# Design review: a minibinder for a fungal Rad50/SbcC-type AAA domain

The starting design is a 68-residue minibinder that lays its strands along both sides of a target strand in a fungal Rad50/SbcC-type AAA domain-containing protein. All structures and effects on binding described here are computed, not measured.

Target sequence: MASLDKMAVRGIRSFDDKSIHMIQFFSPLTVIVGYNGSGKTTIIECLKYATTGDLPPNTKGGAFVHDPNMATSHEVKAQVRLRFYNTNKVRINCVRNLQVTKKRAGGLTMKTLESLLQVDDENKPRNKVSLLHDPSSCD

Starting binder: QELEFQLGPNSIVRVVDADSPIDESEARRIARRVARRYRRANGIRTPIKVLVFLQGPDSRLRRIDDDQ

Co-folded model of the target and the binder:
Amino acid sequence: MASLDKMAVRGIRSFDDKSIHMIQFFSPLTVIVGYNGSGKTTIIECLKYATTGDLPPNTKGGAFVHDPNMATSHEVKAQVRLRFYNTNKVRINCVRNLQVTKKRAGGLTMKTLESLLQVDDENKPRNKVSLLHDPSSCD
Amino acid sequence: QELEFQLGPNSIVRVVDADSPIDESEARRIARRVARRYRRANGIRTPIKVLVFLQGPDSRLRRIDDDQ
């Protein structure tokens, strides 16, 4: 059966763009417990974004990406990387990239960057890369 | 408050939002409750292994493995 392995998050919500925040998952059940405001909802949002390409509600203005003002930067690049195994136990890496830039008039511009689906198969050459164009392609 | 993500029947992530800072003992108790609900809902009568994380105020996750 399909199973989550791990996720790396950078530049999303309260997770800054200066370090990679790693989450390891376990079958059948991973439980994350925490105090309100600790970023637990962000983990679910990242899982949904990585697998579907759908951003959380009300984030068209760039609110999903870490605030450039908090990063003390003109722009923030964000990445969500999810490694999982499909129903045939093939290892898959799904990568989503976003960028937010400050506007001169105030506010933010968000740009969706390249999305990648990388399939790791011991019997196939490394570096085979399929670009995820359709966010609904998760198994 | 509790949120869920499911990739398949054997890959579920549950996020439980506590009202106050909690320690490992409380996190294990919450995870045990969640695991019991999962087992009941799926007709599983044997213990399952559950990976538990406790998230601190700095957003860092601390791993607490548990059998449920």
């Amino acid at each position: 059966m399909a199973s989550l392995d791990k996720m790396a998050v950078r530049g999303i919500r309260s997770f800054d763009d200066k370090s990679i925040h790693m989450i390891q998952f376990f079958s059948p059940l991973t439980v994350i417990v925490g105090y309100n405001g600790s970023g637990k909802t962000t983990i679910i949002e990242c899982l949904k974004y990585a697998t579907t390409g759908d951003l959380p509600p009300n984030t068209k203005g760039g609110a999903f990406v870490h605030d450039p003002n908090m990063a003390t930067s003109h722009e923030v690049k964000a990445q969500v990387r999810l490694r999982f195994y499909n129903t045939n136990k093939v290892r898959i890496n799904c990568v989503r990239n976003l960028q937010v830039t400050k506007k001169r008039a105030g506010g933010l511009t968000m740009k969706t960057l390249e999305s990648l689906l990388q399939v790791d198969d011991e019997n196939k050459p490394r570096n085979k890369v399929s670009l995820l164009h359709d966010p609904s392609s998760c198994d | 408050q509790e949120l869920e993500f499911q990739l398949g029947p054997n890959s579920i992530v549950r996020v439980v939002d506590a009202d106050s800072p909690i320690d490992e003992s409380e996190a294990r108790r919450i995870a045990r409750r969640v695991a019991r609900r999962y087992r009941r809902a799926n007709g599983i009568r044997t213990p399952i292994k559950v990976l538990v994380f406790l998230q601190g105020p700095d957003s860092r996750l601390r791993r607490i493995d548990d059998d449920q």

Binder strands 2 and 3 form backbone hydrogen bonds along target Pro28 to Asn36. Strand 1 sets binder Phe5 and Leu7 against a largely hydrophobic patch that includes target Leu4, Leu47 and Phe84, while the binder's helix covers target Val31 and Val33. Each variant is compared with the template, the best design up to that point.

## D17N and A31L

These changes are computed to be neutral. On strand 2, Asn17 replaces a salt bridge to target Lys40 with a hydrogen bond, and Leu31 in the helix loses alanine's contact with target Val31. The salt bridge appears dispensable here.

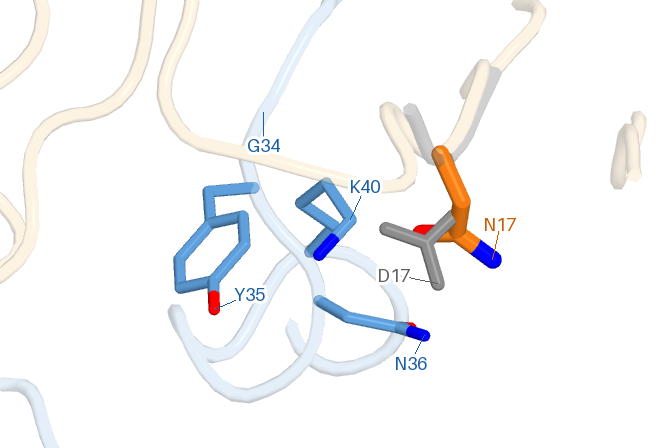
D17N near target Asn36 and Lys40, with the old side chain gray, the new one orange and the target's residues blue. Only one of the repeated predictions is pictured each time, with dashes for its possible hydrogen bonds; only those that persist from model to model count as bonds in the text.

## V50A and L51R

The computed effect of this strand 3 pair is negligible. Ala50 keeps target Leu29 but no longer reaches Val31. Arg51 trades leucine's contacts with target Phe25 and Thr30 for Gln24, with its backbone pairing intact.

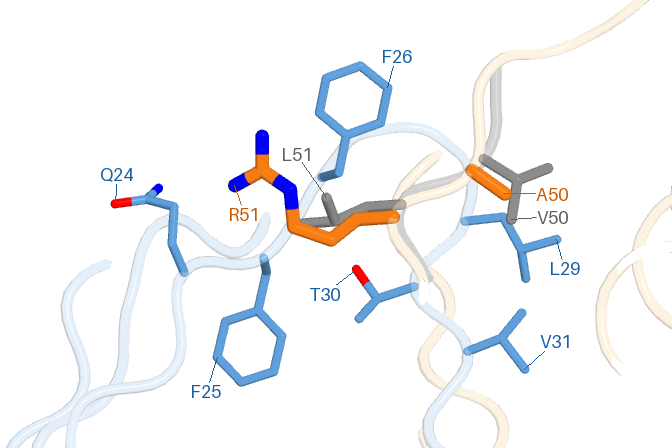
V50A and L51R beside target Gln24, Phe26, Leu29 and Val31.

## L7F and L51R

This combination is computed to be favorable and becomes the template. Phe7 keeps leucine's partners and adds target Thr51, suggesting room for a larger hydrophobic group. Arg51 lies against target Phe26 and Thr30 and hydrogen-bonds to the Gln24 backbone. Its earlier neutral showing points toward Phe7, but neither change is tested alone.

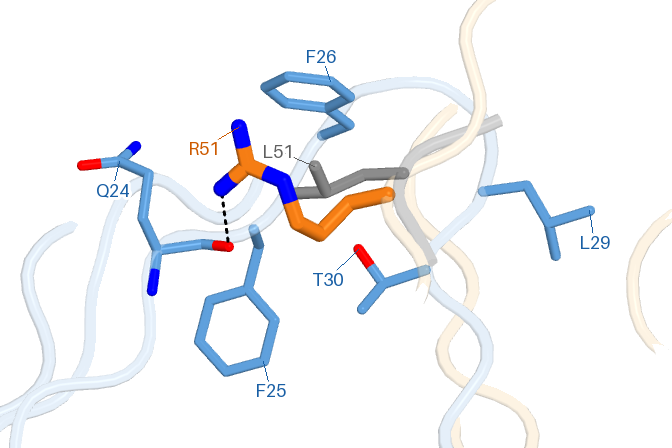
L51R with target Gln24, Phe26 and Thr30.

## R14A and V50A

Shortening both side chains makes little computed difference. Binder position 14 pairs with target Thr30 and Ile32 through its backbone, which alanine does equally well, and Ala50 still touches target Leu29.

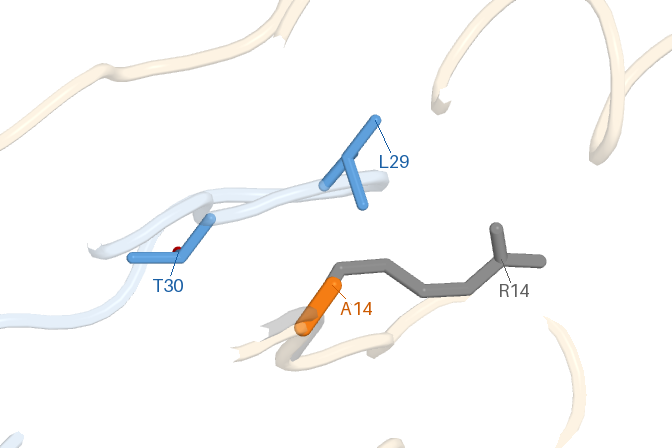
R14A next to target Leu29 and Thr30.

## V15I and F53M

The variant is computed to be on a par with the template. Ile15 meets the same target residues as valine: Ile32, Lys40 and Ile44. Met53 retains its strand pairing but loses the ring's contacts with target Ile23, Thr30 and Ile32, at surprisingly little net cost.

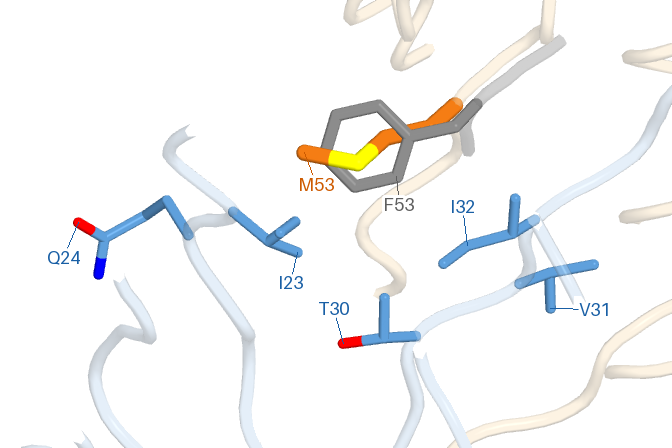
F53M near target Ile23, Thr30 and Ile32.

## F5K and I30L

Together these are computed to be strongly unfavorable. Binder Phe5 rests against target Leu4, Leu47 and Lys48, whereas Lys5 finds no stable partner. A positive charge probably suits this mostly nonpolar surface poorly. Leu30 also weakens the helix's contact with target Val33, so both may contribute.

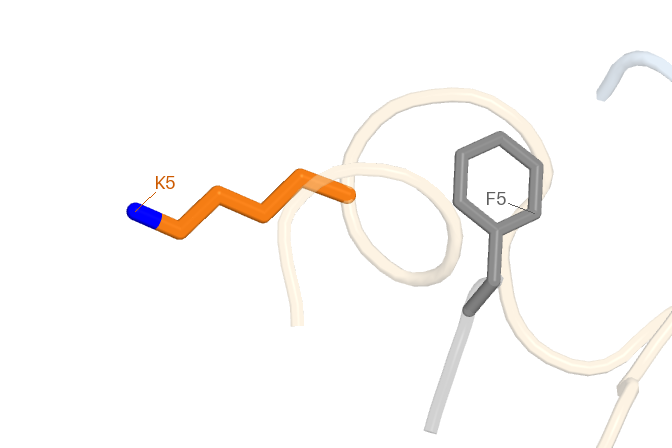
F5K, with the old binder superimposed on the new pose and no target residue near enough to draw.

## A18H and A31K

The pair is computed to be unfavorable. His18, on strand 2, preserves the backbone bond to target Gly34, while Lys31 loses target Val31. Leu31 loses that contact without penalty, so lysine's charge or histidine's bulk is a likelier cause.

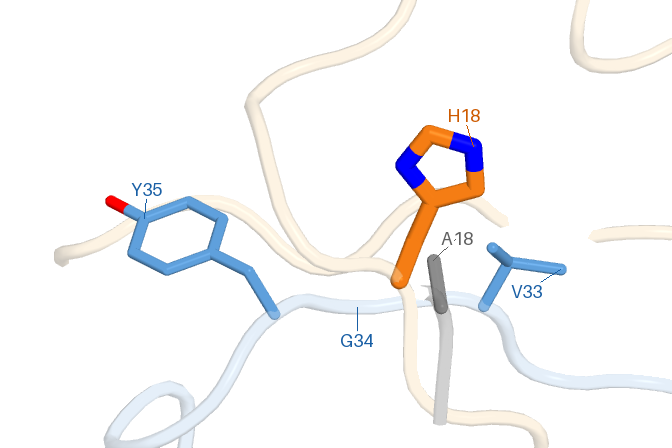
A18H beside target Val33, Gly34 and Tyr35.

## S11K and D19L

These changes come out neutral in the computation. Binder position 11 moves from target Ser3 and Leu4 to pair with Pro28 and Thr30, while binder Asn10 takes over at target Leu4, suggesting a local slip in strand register. Loop position 19 only grazes the target before and after.

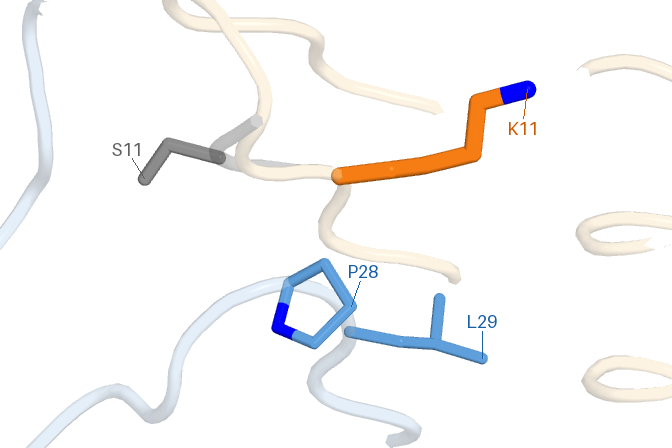
S11K near target Pro28 and Leu29, with the old binder superimposed on the new pose.

## Q55Y and D58Q

The computed result is favorable, and both changes enter the template. On strand 3, Gln55 has little side-chain contact beyond target Gly39. Tyr55 reaches target Phe15, Ile32, Ser38, Lys40 and Ile43 as well, and hydrogen-bonds to the Gly39 backbone. A ring with a polar tip suits this mixed pocket and probably drives the gain, since Gln58 in the loop has no lasting target contact.

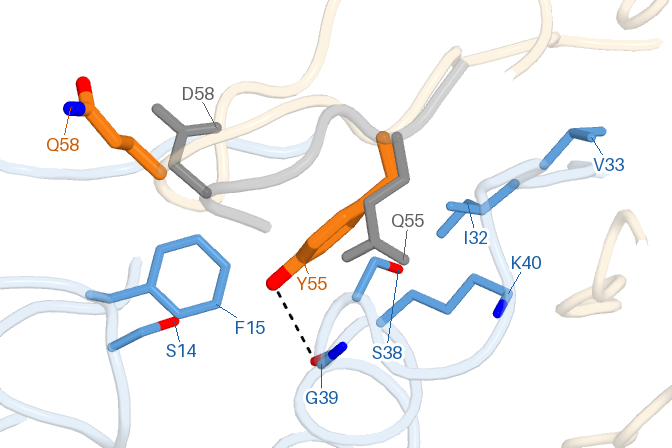
Q55Y and D58Q with target Ser14, Phe15, Ile32, Gly39 and Lys40.

## K49R and F53W

No appreciable effect is computed. Arg49 stays against target Phe26, as lysine does. Trp53 gains a hydrogen bond to the target's Gln24 backbone while binder Arg51 loses its own, so the exchange may simply cancel.

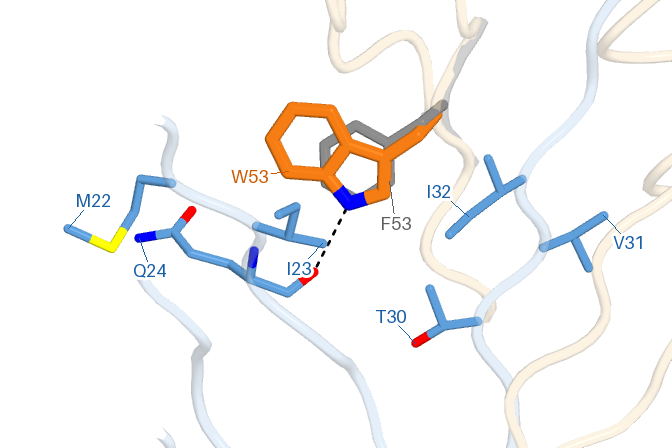
F53W beside target Ile23, Gln24 and Ile32.

## D19H and V50K

This variant is computed to be unfavorable. His19 remains peripheral, brushing target Tyr35. Lys50 still touches target Leu29 but brings a charge to a hydrophobic contact. Since alanine is tolerated there, charge is a plausible cause, though unproven.

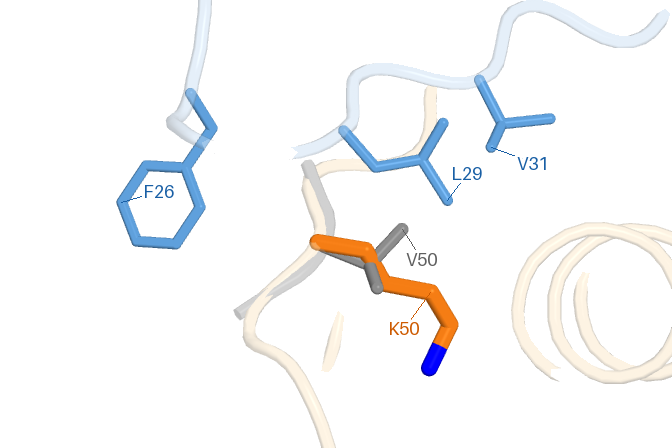
V50K among target Phe26, Leu29 and Val31.

## I12V and R51K

These conservative changes are computed to be unfavorable. Val12 preserves isoleucine's strand pairing and its contact with target Leu29. Lys51 keeps target Phe26 but loses Thr30 and the Gln24 hydrogen bond. Positive charge alone seems not to replace arginine's longer reach and flat guanidinium group.

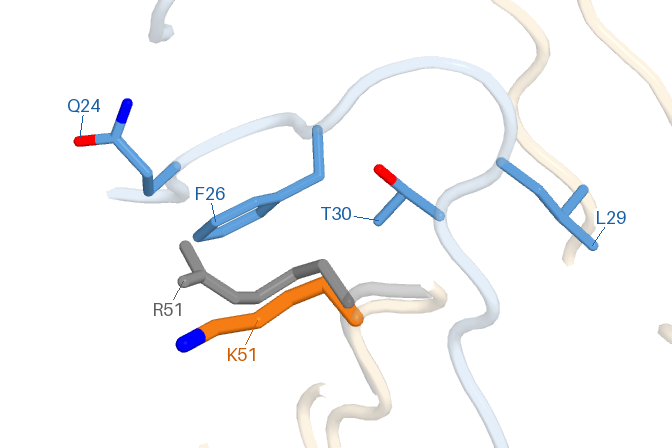
R51K with target Gln24, Phe26 and Thr30.

## F5W and R51E

A strongly unfavorable effect is computed here. Trp5 keeps phenylalanine's partners and adds target Ile44, though extra contact need not mean a better fit. Glu51 loses target Gln24, Thr30 and the backbone bond to Leu29. Either change could be responsible.

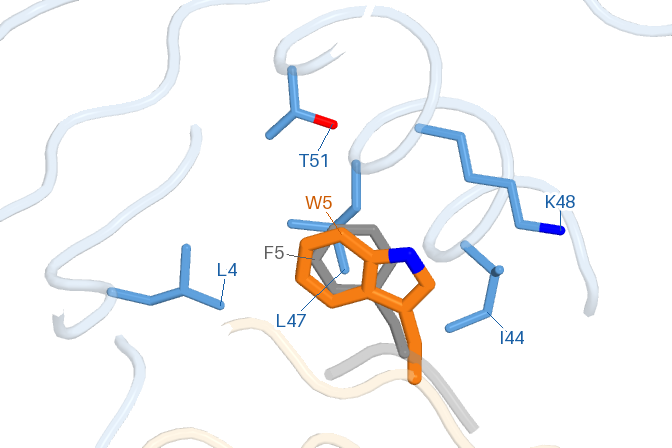
F5W against target Leu4, Ile44, Leu47, Lys48 and Thr51.

## I30E and K49E

The glutamate pair is computed to be highly unfavorable. Glu30 still touches target Val33 and Glu49 still touches target Phe26, so contacts alone explain little. The cost may come from placing carboxylates against nonpolar side chains.

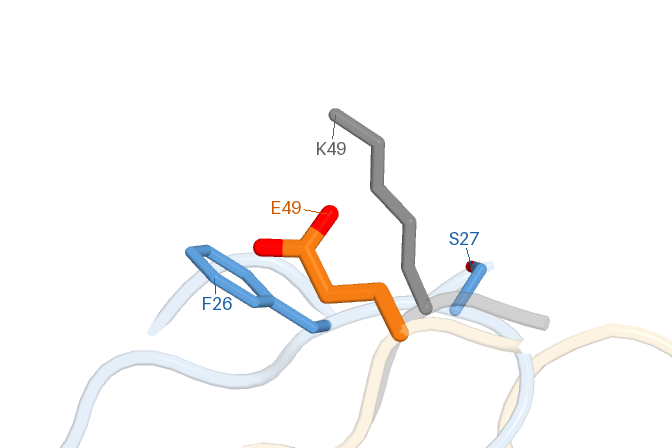
K49E next to target Phe26 and Ser27.

## I12V and F53Y

This pairing is computed to be favorable and becomes the template. Val12 again leaves its contacts unchanged. Tyr53 keeps the ring against target Ile23, Thr30 and Ile32 and adds a hydrogen bond to the Gln24 backbone. Unlike tryptophan, it leaves binder Arg51's bond in place, which may explain the difference. The result also points toward Lys51 as the liability in the earlier I12V variant.

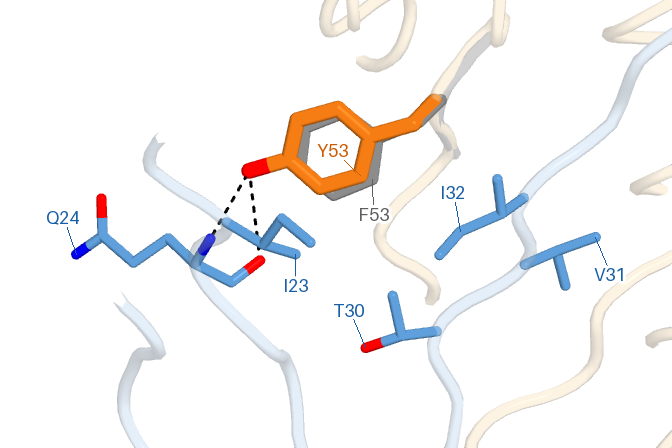
F53Y with target Ile23, Gln24, Thr30 and Ile32.

## F5W and V50I

These changes are computed to be strongly unfavorable. Ile50 keeps valine's contact with target Leu29, while Trp5 gains target Ile44 but loses Leu4 and Thr51. Both Trp5 variants fare badly, suggesting that the indole is too bulky for this site.

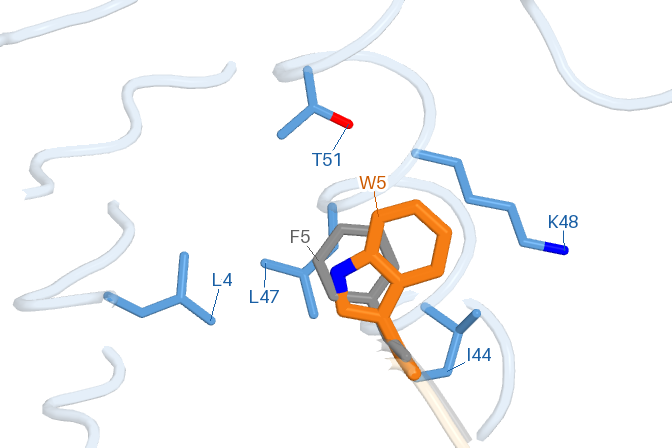
F5W near target Leu4, Ile44, Leu47 and Thr51.

## The final design and what the target wants

The best design carries L7F, I12V, L51R, F53Y, Q55Y and D58Q. It is computed to be much more favorable than the start, with a confidently predicted interface.

Final binder: QELEFQFGPNSVVRVVDADSPIDESEARRIARRVARRYRRANGIRTPIKVRVYLYGPQSRLRRIDDDQ

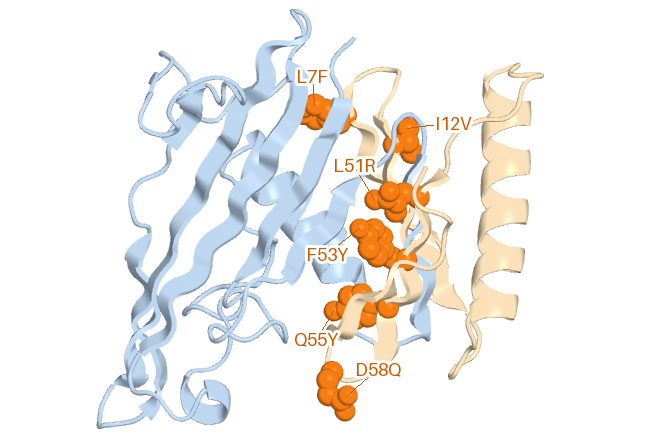
The final complex, with the target pale blue, the binder pale orange and side chains that differ from the start as orange spheres.

The predictions favor backbone pairing on both sides of the target strand running from Leu29 to Val33, reinforced by well-sized aromatic rings. On the binder, that means phenylalanine at positions 5 and 7 for the patch around target Leu4, tyrosine at 55 for the pocket by target Phe15 and Gly39, and tyrosine at 53 alongside arginine at 51 to reach the target's Gln24 backbone. Binder positions 12, 15, 30 and 50 suit aliphatic side chains, while 14 and 17 appear more forgiving.

The predictions disfavor variants with lysine or tryptophan at binder position 5, lysine or glutamate at 51, and new charges against the target's hydrophobic surface: lysine at 31 or 50 and glutamate at 30 or 49. Because every change is tested in a pair, these individual preferences remain inferences.